Q: The target is the cell envelope biogenesis protein OmpA from Sphingomonas paeninsulae. The site is largely helical and mixes polar and charged side chains with small hydrophobic patches. How can a binder bury those patches without stranding the polar groups?

The target sequence is: MRRRFPLFWVTLGAALLLAGCQTIQRPTSPWTQQQVATLRAQGFEETTRGWELSVSDKLLFGSSDSNIGPKEQSAIANIASALKSVGLLKLSAEGHADSTGNAAYNLTLSSKRAHVVADALIAGGIRSEDLSVVGLGTQAPVESNATATGRRENRRVVIIVGPQD

The starting 72-residue minibinder is: MIYFKEDEDFSGISRDLIEKVVKEGRLAVPPVEEDGKTYKTYALEYEGRNYIAMAAEDKKGNILVLFIFEER

Modelled complex:
């Protein structure tokens, strides 16, 4: 069928009102409206990698601490359950550290942080085989490591929802 | 001698298993020397589970275990 079709003139009268709405068609998104609504409700922001939620140590970790309490575990599990409920099943967790330690320490600590968050995501119903978990150490700072506030923001885990297929 | 950081719960992993990881584990990342200590990341598969331990070794060979976790 051609894009301009006289063949639909009568149903086009009513369909032109609907086709006026349909001529606002956008390129197919990899995300449904329900998925977008859920991601935004959970605090995710759209990026070039898909959707990301950065969880800073303000909520989870101290400077050298990579453990989380039961309240934080439940919050992350609830995020995972919400994502799963709209078919968002494949996730990544990226761990980050500030510059207060050496490279080997920061790589390993950031990996532990990512795994602690990943375990909470699994408890929320995400399958272990659908999670990618990595520690990046200090390689991707978002703030200055020269200040206590900036170091706190760099001590984080990023939950990433990419295209599912 | 192997020591354990006192304010760390070690994710509920037993002291014996942690010592096994440190004594028998492979180095997972390049070690780093800082302030007279060598920082080592040990990895060991044990009973189908993968364990990662972070430790600092002094020049006398004393090892302080800083933390451990299970890699999924």
């Amino acid at each position: 069928m051609r894009r301009r079709f006289p063949l639909f003139w009568v149903t086009l009268g009513a369909a032109l009102l609907l086709a006026g709405c349909q001529t606002i068609q956008r390129p197919t998104s990899p995300w449904t409206q329900q998925q977008v609504a859920t991601l935004r409700a959970q605090g995710f922001e759209e990026t070039t990698r898909g959707w990301e939620l950065s969880v800073s140590d303000k909520l989870l970790f101290g400077s050298s601490d990579s453990n989380i309490g039961p309240k934080e575990q439940s919050a992350i599990a609830n995020i995972a359950s919400a994502l799963k409920s709209v078919g968002l099943l494949k996730l990544s967790a990226e761990g980050h550290a500030d510059s207060t330690g050496n490279a080997a320490y920061n790589l390993t600590l950031s990996s532990k942080r990512a795994h602690v968050v990943a375990d909470a995501l699994i408890a929320g119903g995400i399958r272990s085989e659908d999670l990618s978990v990595v520690g990046l150490g200090t390689q991707a700072p978002v703030e200055s490591n020269a200040t206590a506030t900036g170091r706190r923001e760099n001590r984080r885990v990023v939950i990433i929802v990419g295209p599912q297929d | 001698m192997i020591y354990f950081k006192e304010d760390e719960d070690f994710s509920g992993i037993s002291r014996d298993l942690i010592e096994k990881v440190v004594k028998e584990g492979r180095l997972a990342v390049p070690p780093v020397e800082e302030d007279g200590k060598t920082y080592k990341t040990y990895a060991l598969e044990y009973e189908g589970r993968n364990y990662i331990a972070m430790a600092a070794e002094d020049k006398k060979g004393n090892i302080l275990v800083l933390f451990i976790f299970e890699e999924r």

A: It starts by laying its strands against the target's helical surface. All structures and outcomes here are computed predictions, with no experimental check. Mutated residues are always the binder's, and the partners they touch are the target's. Each variant is made from, and compared with, the best design so far, called the reference.

Q: What happens with Pro30→Trp + Phe67→Leu + Glu71→Asp? Phe67 rests on the target's Tyr105, Thr108, Leu109 and Lys112, while Pro30 grazes Ala104 and Glu71 grazes His115.

A: It ranks far worse, with no reliable binding arrangement. Losing the broad aromatic ring may hurt, but three mutations share the blame.

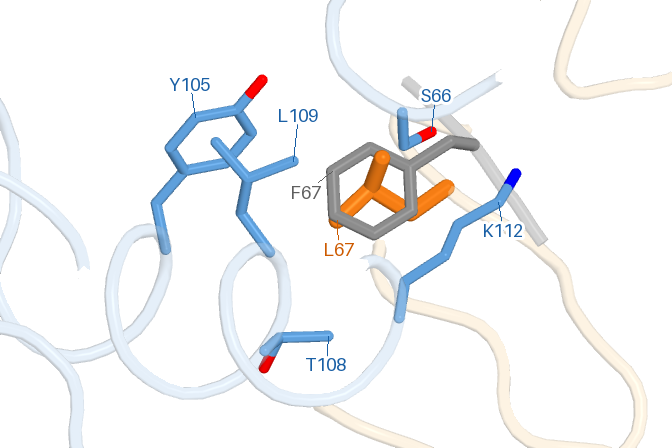
Phe67→Leu near the target's Tyr105, Thr108, Leu109 and Lys112, with the old side chain gray, the new one orange and target residues blue. Only one of the repeated predictions is pictured each time, with dashes for its possible hydrogen bonds; the discussion ignores those that don't recur across predictions.

Q: On the binder's fifth strand, Phe69 lies against Ser111, Lys112 and His115. What does Phe69→Asp do?

A: It is expected to reduce affinity sharply, and the binder's placement becomes uncertain. A short carboxylate probably cannot cover the surface the ring does, even with a lysine nearby.

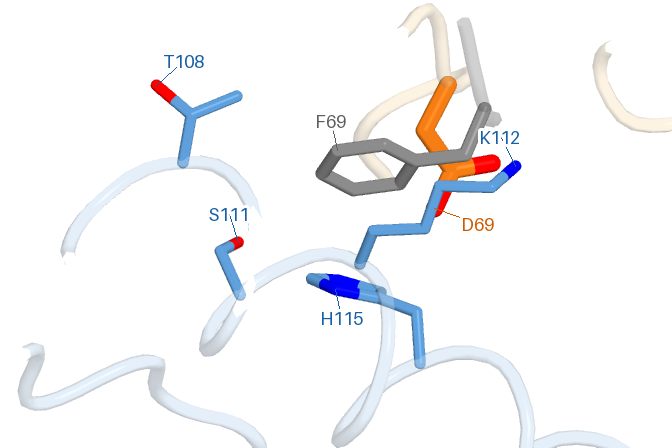
Phe69→Asp beside the target's Ser111, Lys112 and His115.

Q: And Leu66→Met, where the same strand meets Tyr105?

A: The ranking is about the same, so the reference stays. Methionine also leans on Tyr105, suggesting that either hydrophobic side chain serves.

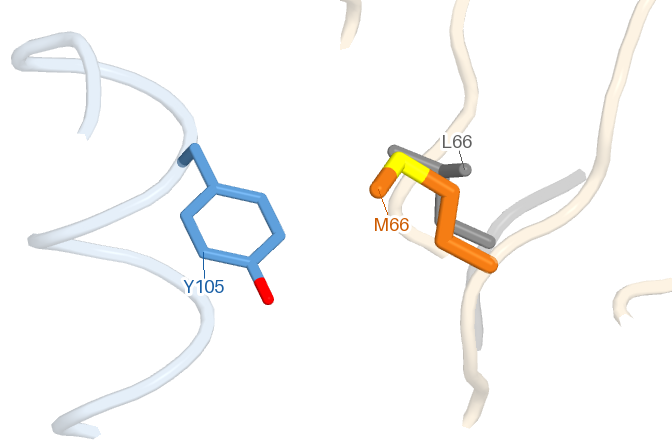
Leu66→Met beside the target's Tyr105.

Q: What about Asp9→Asn + Met54→Leu? Asp9, in a loop, skims the target's Asn67; Met54, on the fourth strand, covers Ala104, Tyr105 and Thr108.

A: This ranks worse. Asn9 gains a hydrogen bond to the target's Asn67, but Leu54 and the binder's Val29 both lose Ala104. Branched leucine may fit awkwardly, though its effect is not isolated.

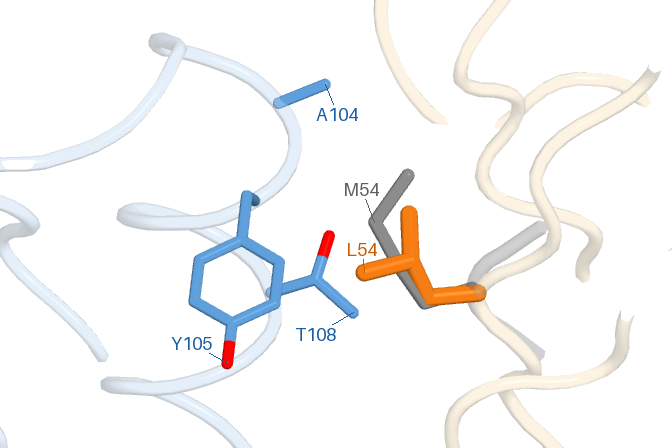
Met54→Leu near the target's Ala104, Tyr105 and Thr108.

Q: Ala53, also on the fourth strand, has no lasting target contact. Does Ala53→Val matter?

A: It ranks far worse and yields no trustworthy complex. Contacts do not explain this; the extra bulk might disturb the binder's own core.

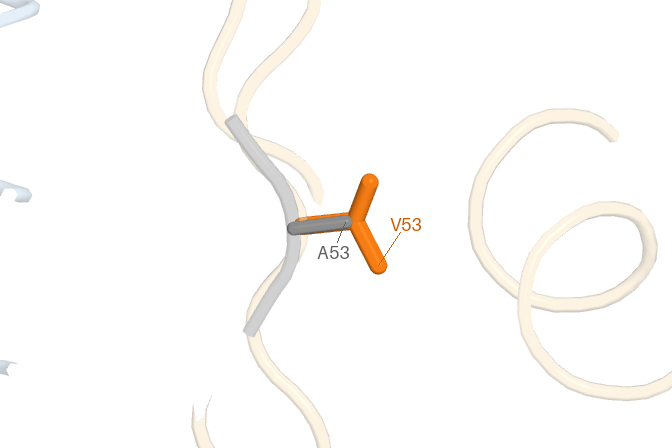
Ala53→Val laid onto the earlier design's pose, with no target residue close enough to draw.

Q: The terminal Arg72 forms a salt bridge with Asp119, lies against His115 and hydrogen-bonds to it through the backbone. How does Arg72→Met fare?

A: Predicted affinity falls steeply, and the docking is unreliable. Methionine cannot make the salt bridge, which this particular design may depend on.

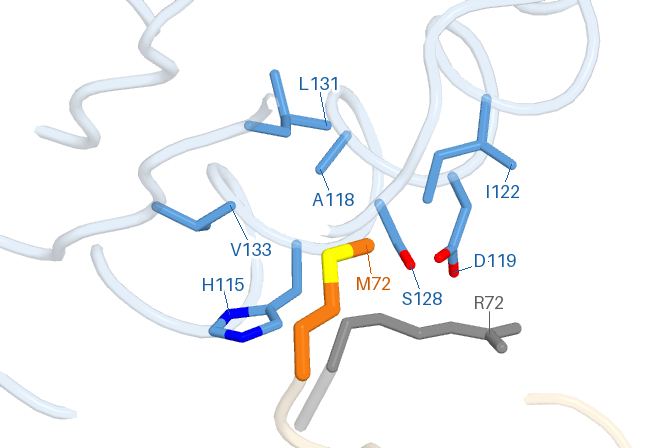
Arg72→Met near the target's His115, Asp119 and Ile122.

Q: Consider Ser11→Asp + Val32→Ser + Met54→Ala. Ser11, in a loop, brushes Lys112; Val32, on the second strand, contacts Asn102 and Ala104; Met54 spans Ala104, Tyr105 and Thr108.

A: This ranks better and becomes the reference. Asp11 forms a salt bridge with Lys112. Ser32 keeps Ala104 and hydrogen-bonds to Asn102 through both backbone and side chain, while the binder's Glu34 trades a hydrogen bond to Asn102 for packing. Ala54 retains only Thr108. Better polar pairing plausibly helps, but no single mutation can be credited.

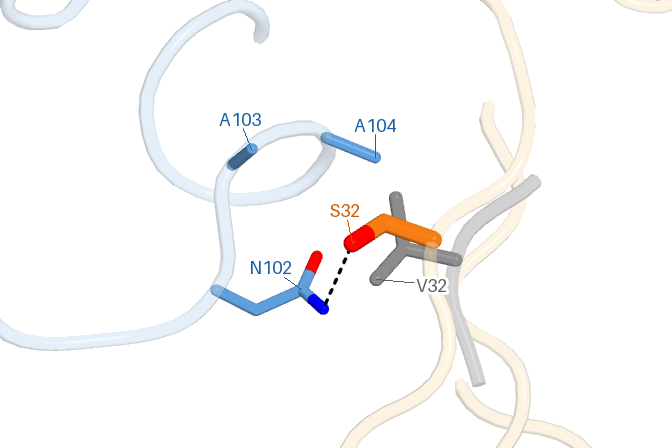
Val32→Ser beside the target's Asn102, Ala103 and Ala104.

Q: What of Glu33→Asn + Phe69→Leu? Glu33 hardly reaches Asn102, and Phe69 still covers Ser111, Lys112 and His115.

A: The pair ranks far worse, without a dependable binding mode. Hydrophobicity alone may not replace a flat ring, although Asn33 could contribute.

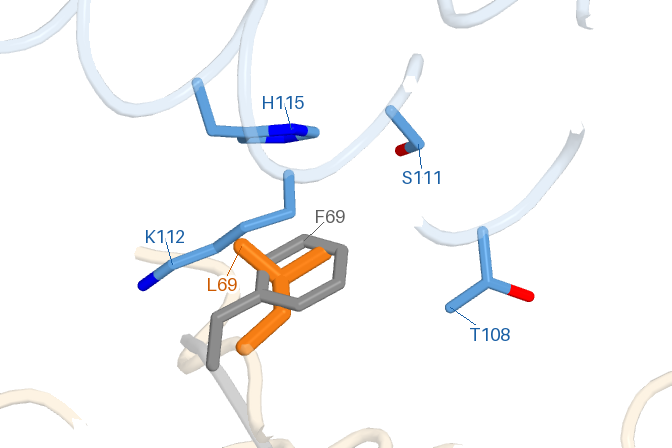
Phe69→Leu near the target's Ser111, Lys112 and His115.

Q: How about Phe67→His, at the ring touching Tyr105, Thr108, Leu109 and Lys112?

A: A large reduction in affinity is expected, and no convincing arrangement emerges. Histidine is smaller and more polar, so this patch seems to need a broad, nonpolar face.

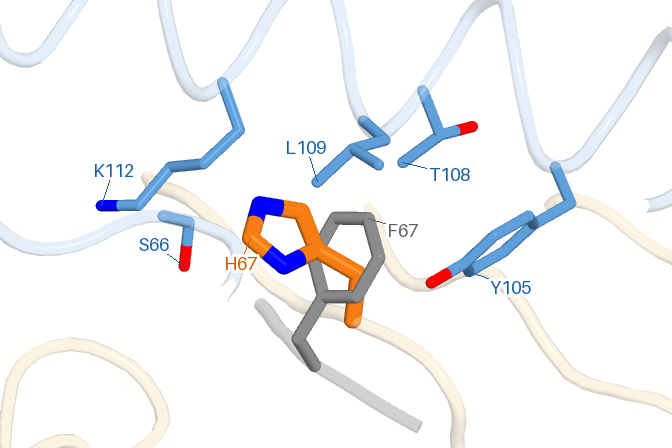
Phe67→His near the target's Tyr105, Thr108, Leu109 and Lys112.

Q: Thr41, on the third strand, both touches and hydrogen-bonds to Thr108. What follows from Thr41→Gln + Phe69→Asn, which also replaces the ring over Ser111, Lys112 and His115?

A: It ranks far worse, and the binder cannot be placed with confidence. Glutamine may be too long for that close contact, but losing the ring could suffice.

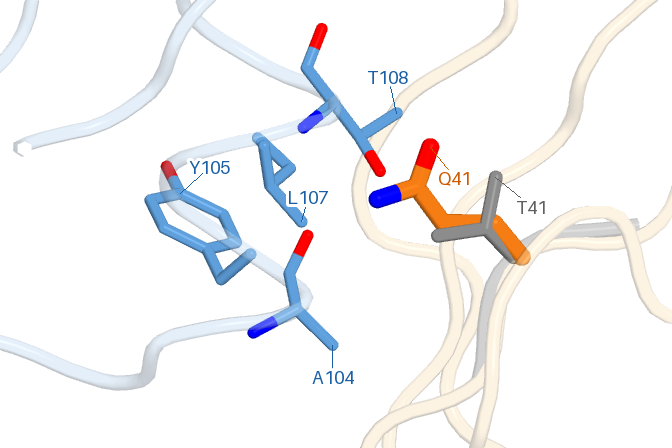
Thr41→Gln laid onto the earlier design's pose, near the target's Ala104 and Thr108.

Q: Asp11 pairs with Lys112, and Ser32 bonds to Asn102 while touching Ala104. What does reverting them, Asp11→Ser + Ser32→Val, do?

A: The result ranks far worse. The salt bridge and Ser32's hydrogen bonds disappear, though Glu34 regains its bond to Asn102. Ala54 alone therefore cannot sustain the earlier gain; at least one of the two polar residues appears important.

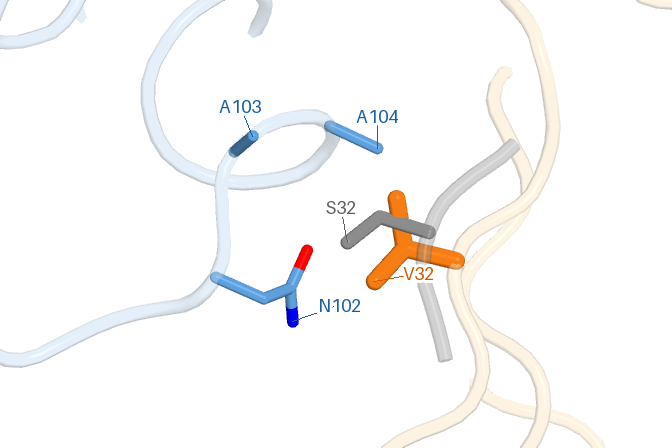
Ser32→Val beside the target's Asn102, Ala103 and Ala104.

Q: Does Phe69→Asp behave differently in the present reference, where the ring has the same three partners?

A: No, it again ranks far worse, with an unresolved placement. The added polar contacts apparently cannot compensate for the ring.

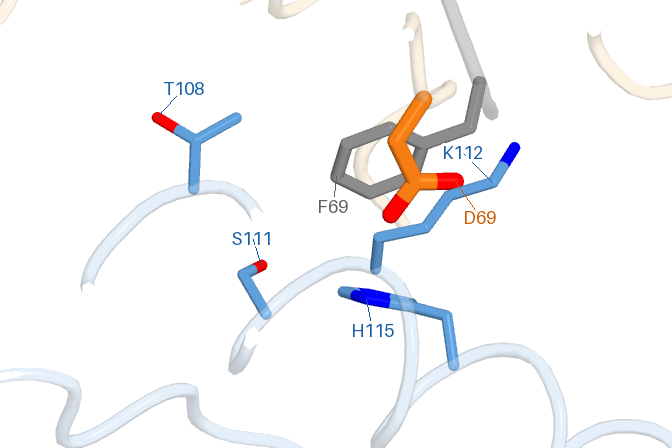
Phe69→Asp near the target's Thr108, Ser111, Lys112 and His115.

Q: And Glu8→Ala + Ile68→Phe? Glu8 began in a salt bridge with Lys112, but now, like Ile68, only grazes it.

A: This is expected to reduce affinity. Ala8 has no steady partner, and Phe68 adds no real packing. Removing negative charge near the lysine may cost something, but these faint contacts settle little.

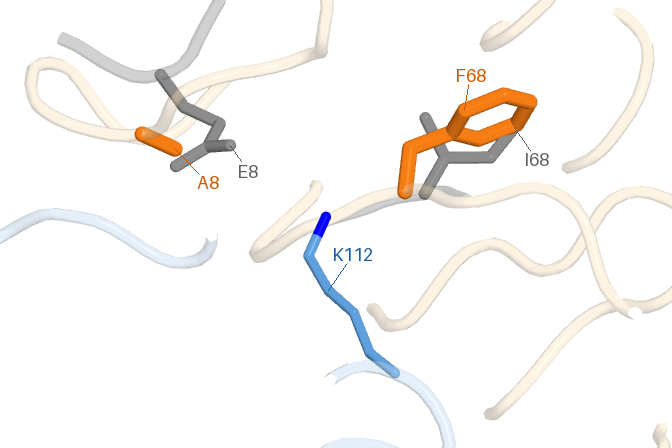
Ile68→Phe and Glu8→Ala with the target's Lys112.

Q: What about Val29→Ile + Glu47→Lys + Ala54→Phe? Among the loop residues, Val29 sits on Ala104 and Leu107, and Glu47 has no steady partner; Ala54 touches Thr108.

A: The variant ranks far worse. Ile29 keeps its partners, Lys47 finds none, and Phe54 reaches Ala104, Tyr105 and Thr108. However, Leu66 leaves Tyr105, and the backbone-mediated bonds from Ser32 and Glu34 to Asn102 vanish, although Glu34 forms another. The large ring may wedge the surfaces apart, but it is not varied alone.

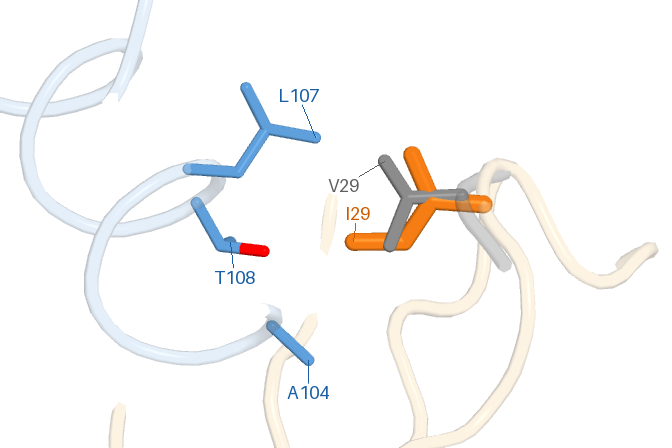
Val29→Ile near the target's Ala104, Leu107 and Thr108.

Q: How does Ala54→Ser + Glu70→Leu + Arg72→Gln compare? Ala54 contacts Thr108, Glu70 skims His115, and Arg72 holds His115 and Asp119.

A: The ranking is essentially unchanged, and the reference stays. Ser54 keeps Thr108, Leu70 has no stable contact, and Gln72 only brushes His115 and Asp119. The terminal salt bridge seems dispensable here, unless the other mutations offset its loss.

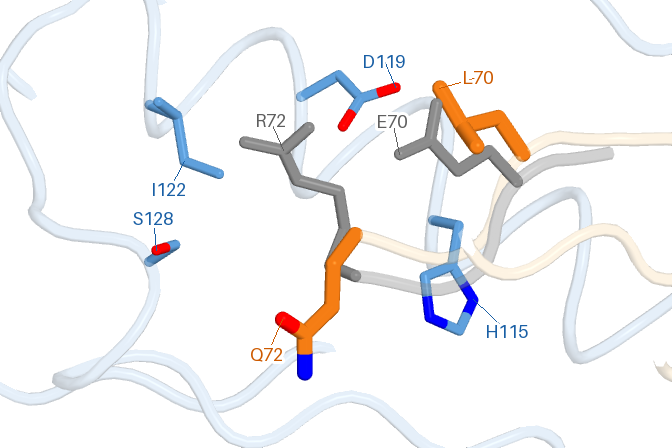
Arg72→Gln and Glu70→Leu near the target's His115 and Asp119.

Q: What comes of Ile68→Glu + Phe69→Tyr? Ile68 is at the fringe of Lys112, and Phe69 lies over Ser111, Lys112 and His115.

A: It ranks worse. Tyr69 preserves the packing and hydrogen-bonds to Ser111, while Glu68 makes a backbone hydrogen bond to Lys112. The contacts do not explain the decline; shedding water from the new polar groups may cost more than the bonds return.

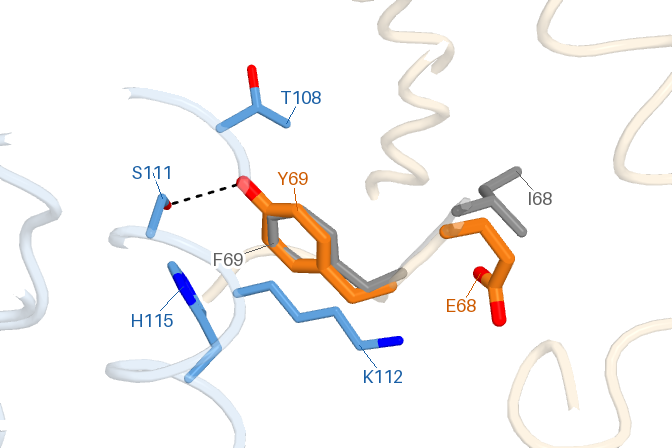
Phe69→Tyr and Ile68→Glu near the target's Ser111, Lys112 and His115.

Q: Thr41 still touches and bonds to Thr108, and Glu71 now rests on His115. What does Thr41→Ser + Glu71→Ala do?

A: It is expected to enhance affinity, and both mutations are carried forward. Ser41 and Ala71 keep the same contacts, so the cause is unclear. Smaller side chains may let the surfaces settle more comfortably.

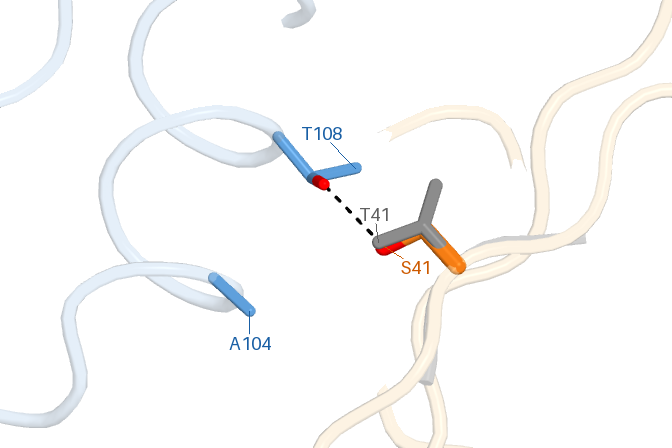
Thr41→Ser beside the target's Ala104 and Thr108.

Q: In this reference, Arg72 contacts His115 and Ile122 and pairs with Asp119. What does Arg72→Met do here?

A: This time it ranks better and is kept. Met72 gives up the salt bridge but retains both interactions with His115 and reaches Ser128, Leu131 and Val133. With the rest of the interface altered, the binder can probably afford to exchange a charge pair for hydrophobic burial.

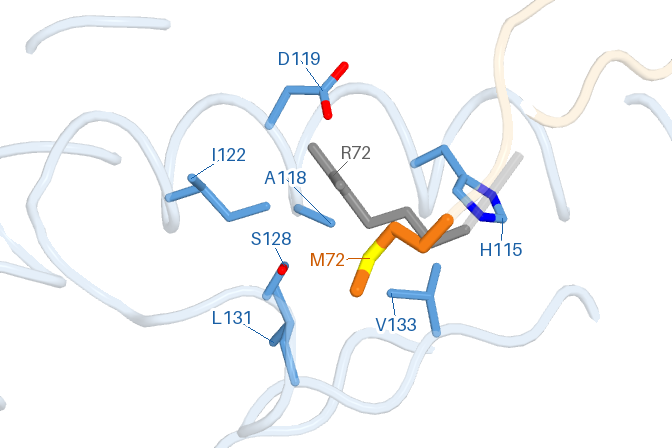
Arg72→Met among the target's His115, Asp119, Ser128, Leu131 and Val133.

Q: Which design is best overall?

A: That last variant, which ranks far better than the start and has a confidently predicted interface. It carries Ser11→Asp + Val32→Ser + Thr41→Ser + Met54→Ala + Glu71→Ala + Arg72→Met.

Its sequence is: MIYFKEDEDFDGISRDLIEKVVKEGRLAVPPSEEDGKTYKSYALEYEGRNYIAAAAEDKKGNILVLFIFEAM

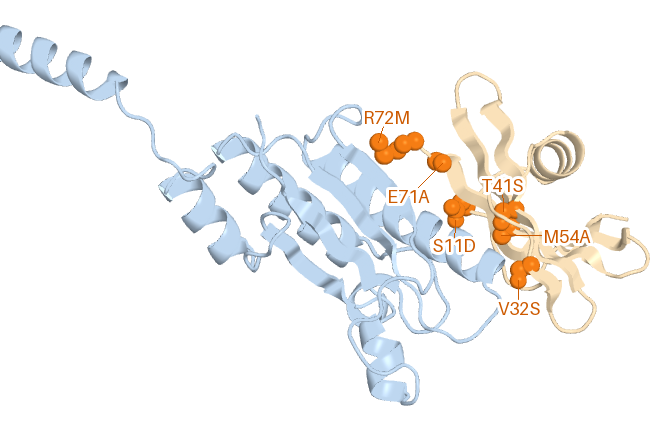
The final complex, with the target pale blue, the binder pale orange and side chains that differ from the start as orange spheres.

Q: What does this target want from a binder?

A: The predictions favor phenylalanines at binder positions 67 and 69, covering the target helix from Tyr105 to His115, with leucine or methionine at 66. They favor an acidic residue at 11 for Lys112 together with serine at 32 for Asn102, and small residues at 41, 54 and 71, though these preferences come from combined mutations. Methionine at 72 suits the Leu131 and Val133 patch, but only in the refined interface.

They disfavor replacing either phenylalanine, enlarging Ala53 and, less certainly, adding bulk opposite Thr108. An extra hydrogen bond does not by itself make a design rank better.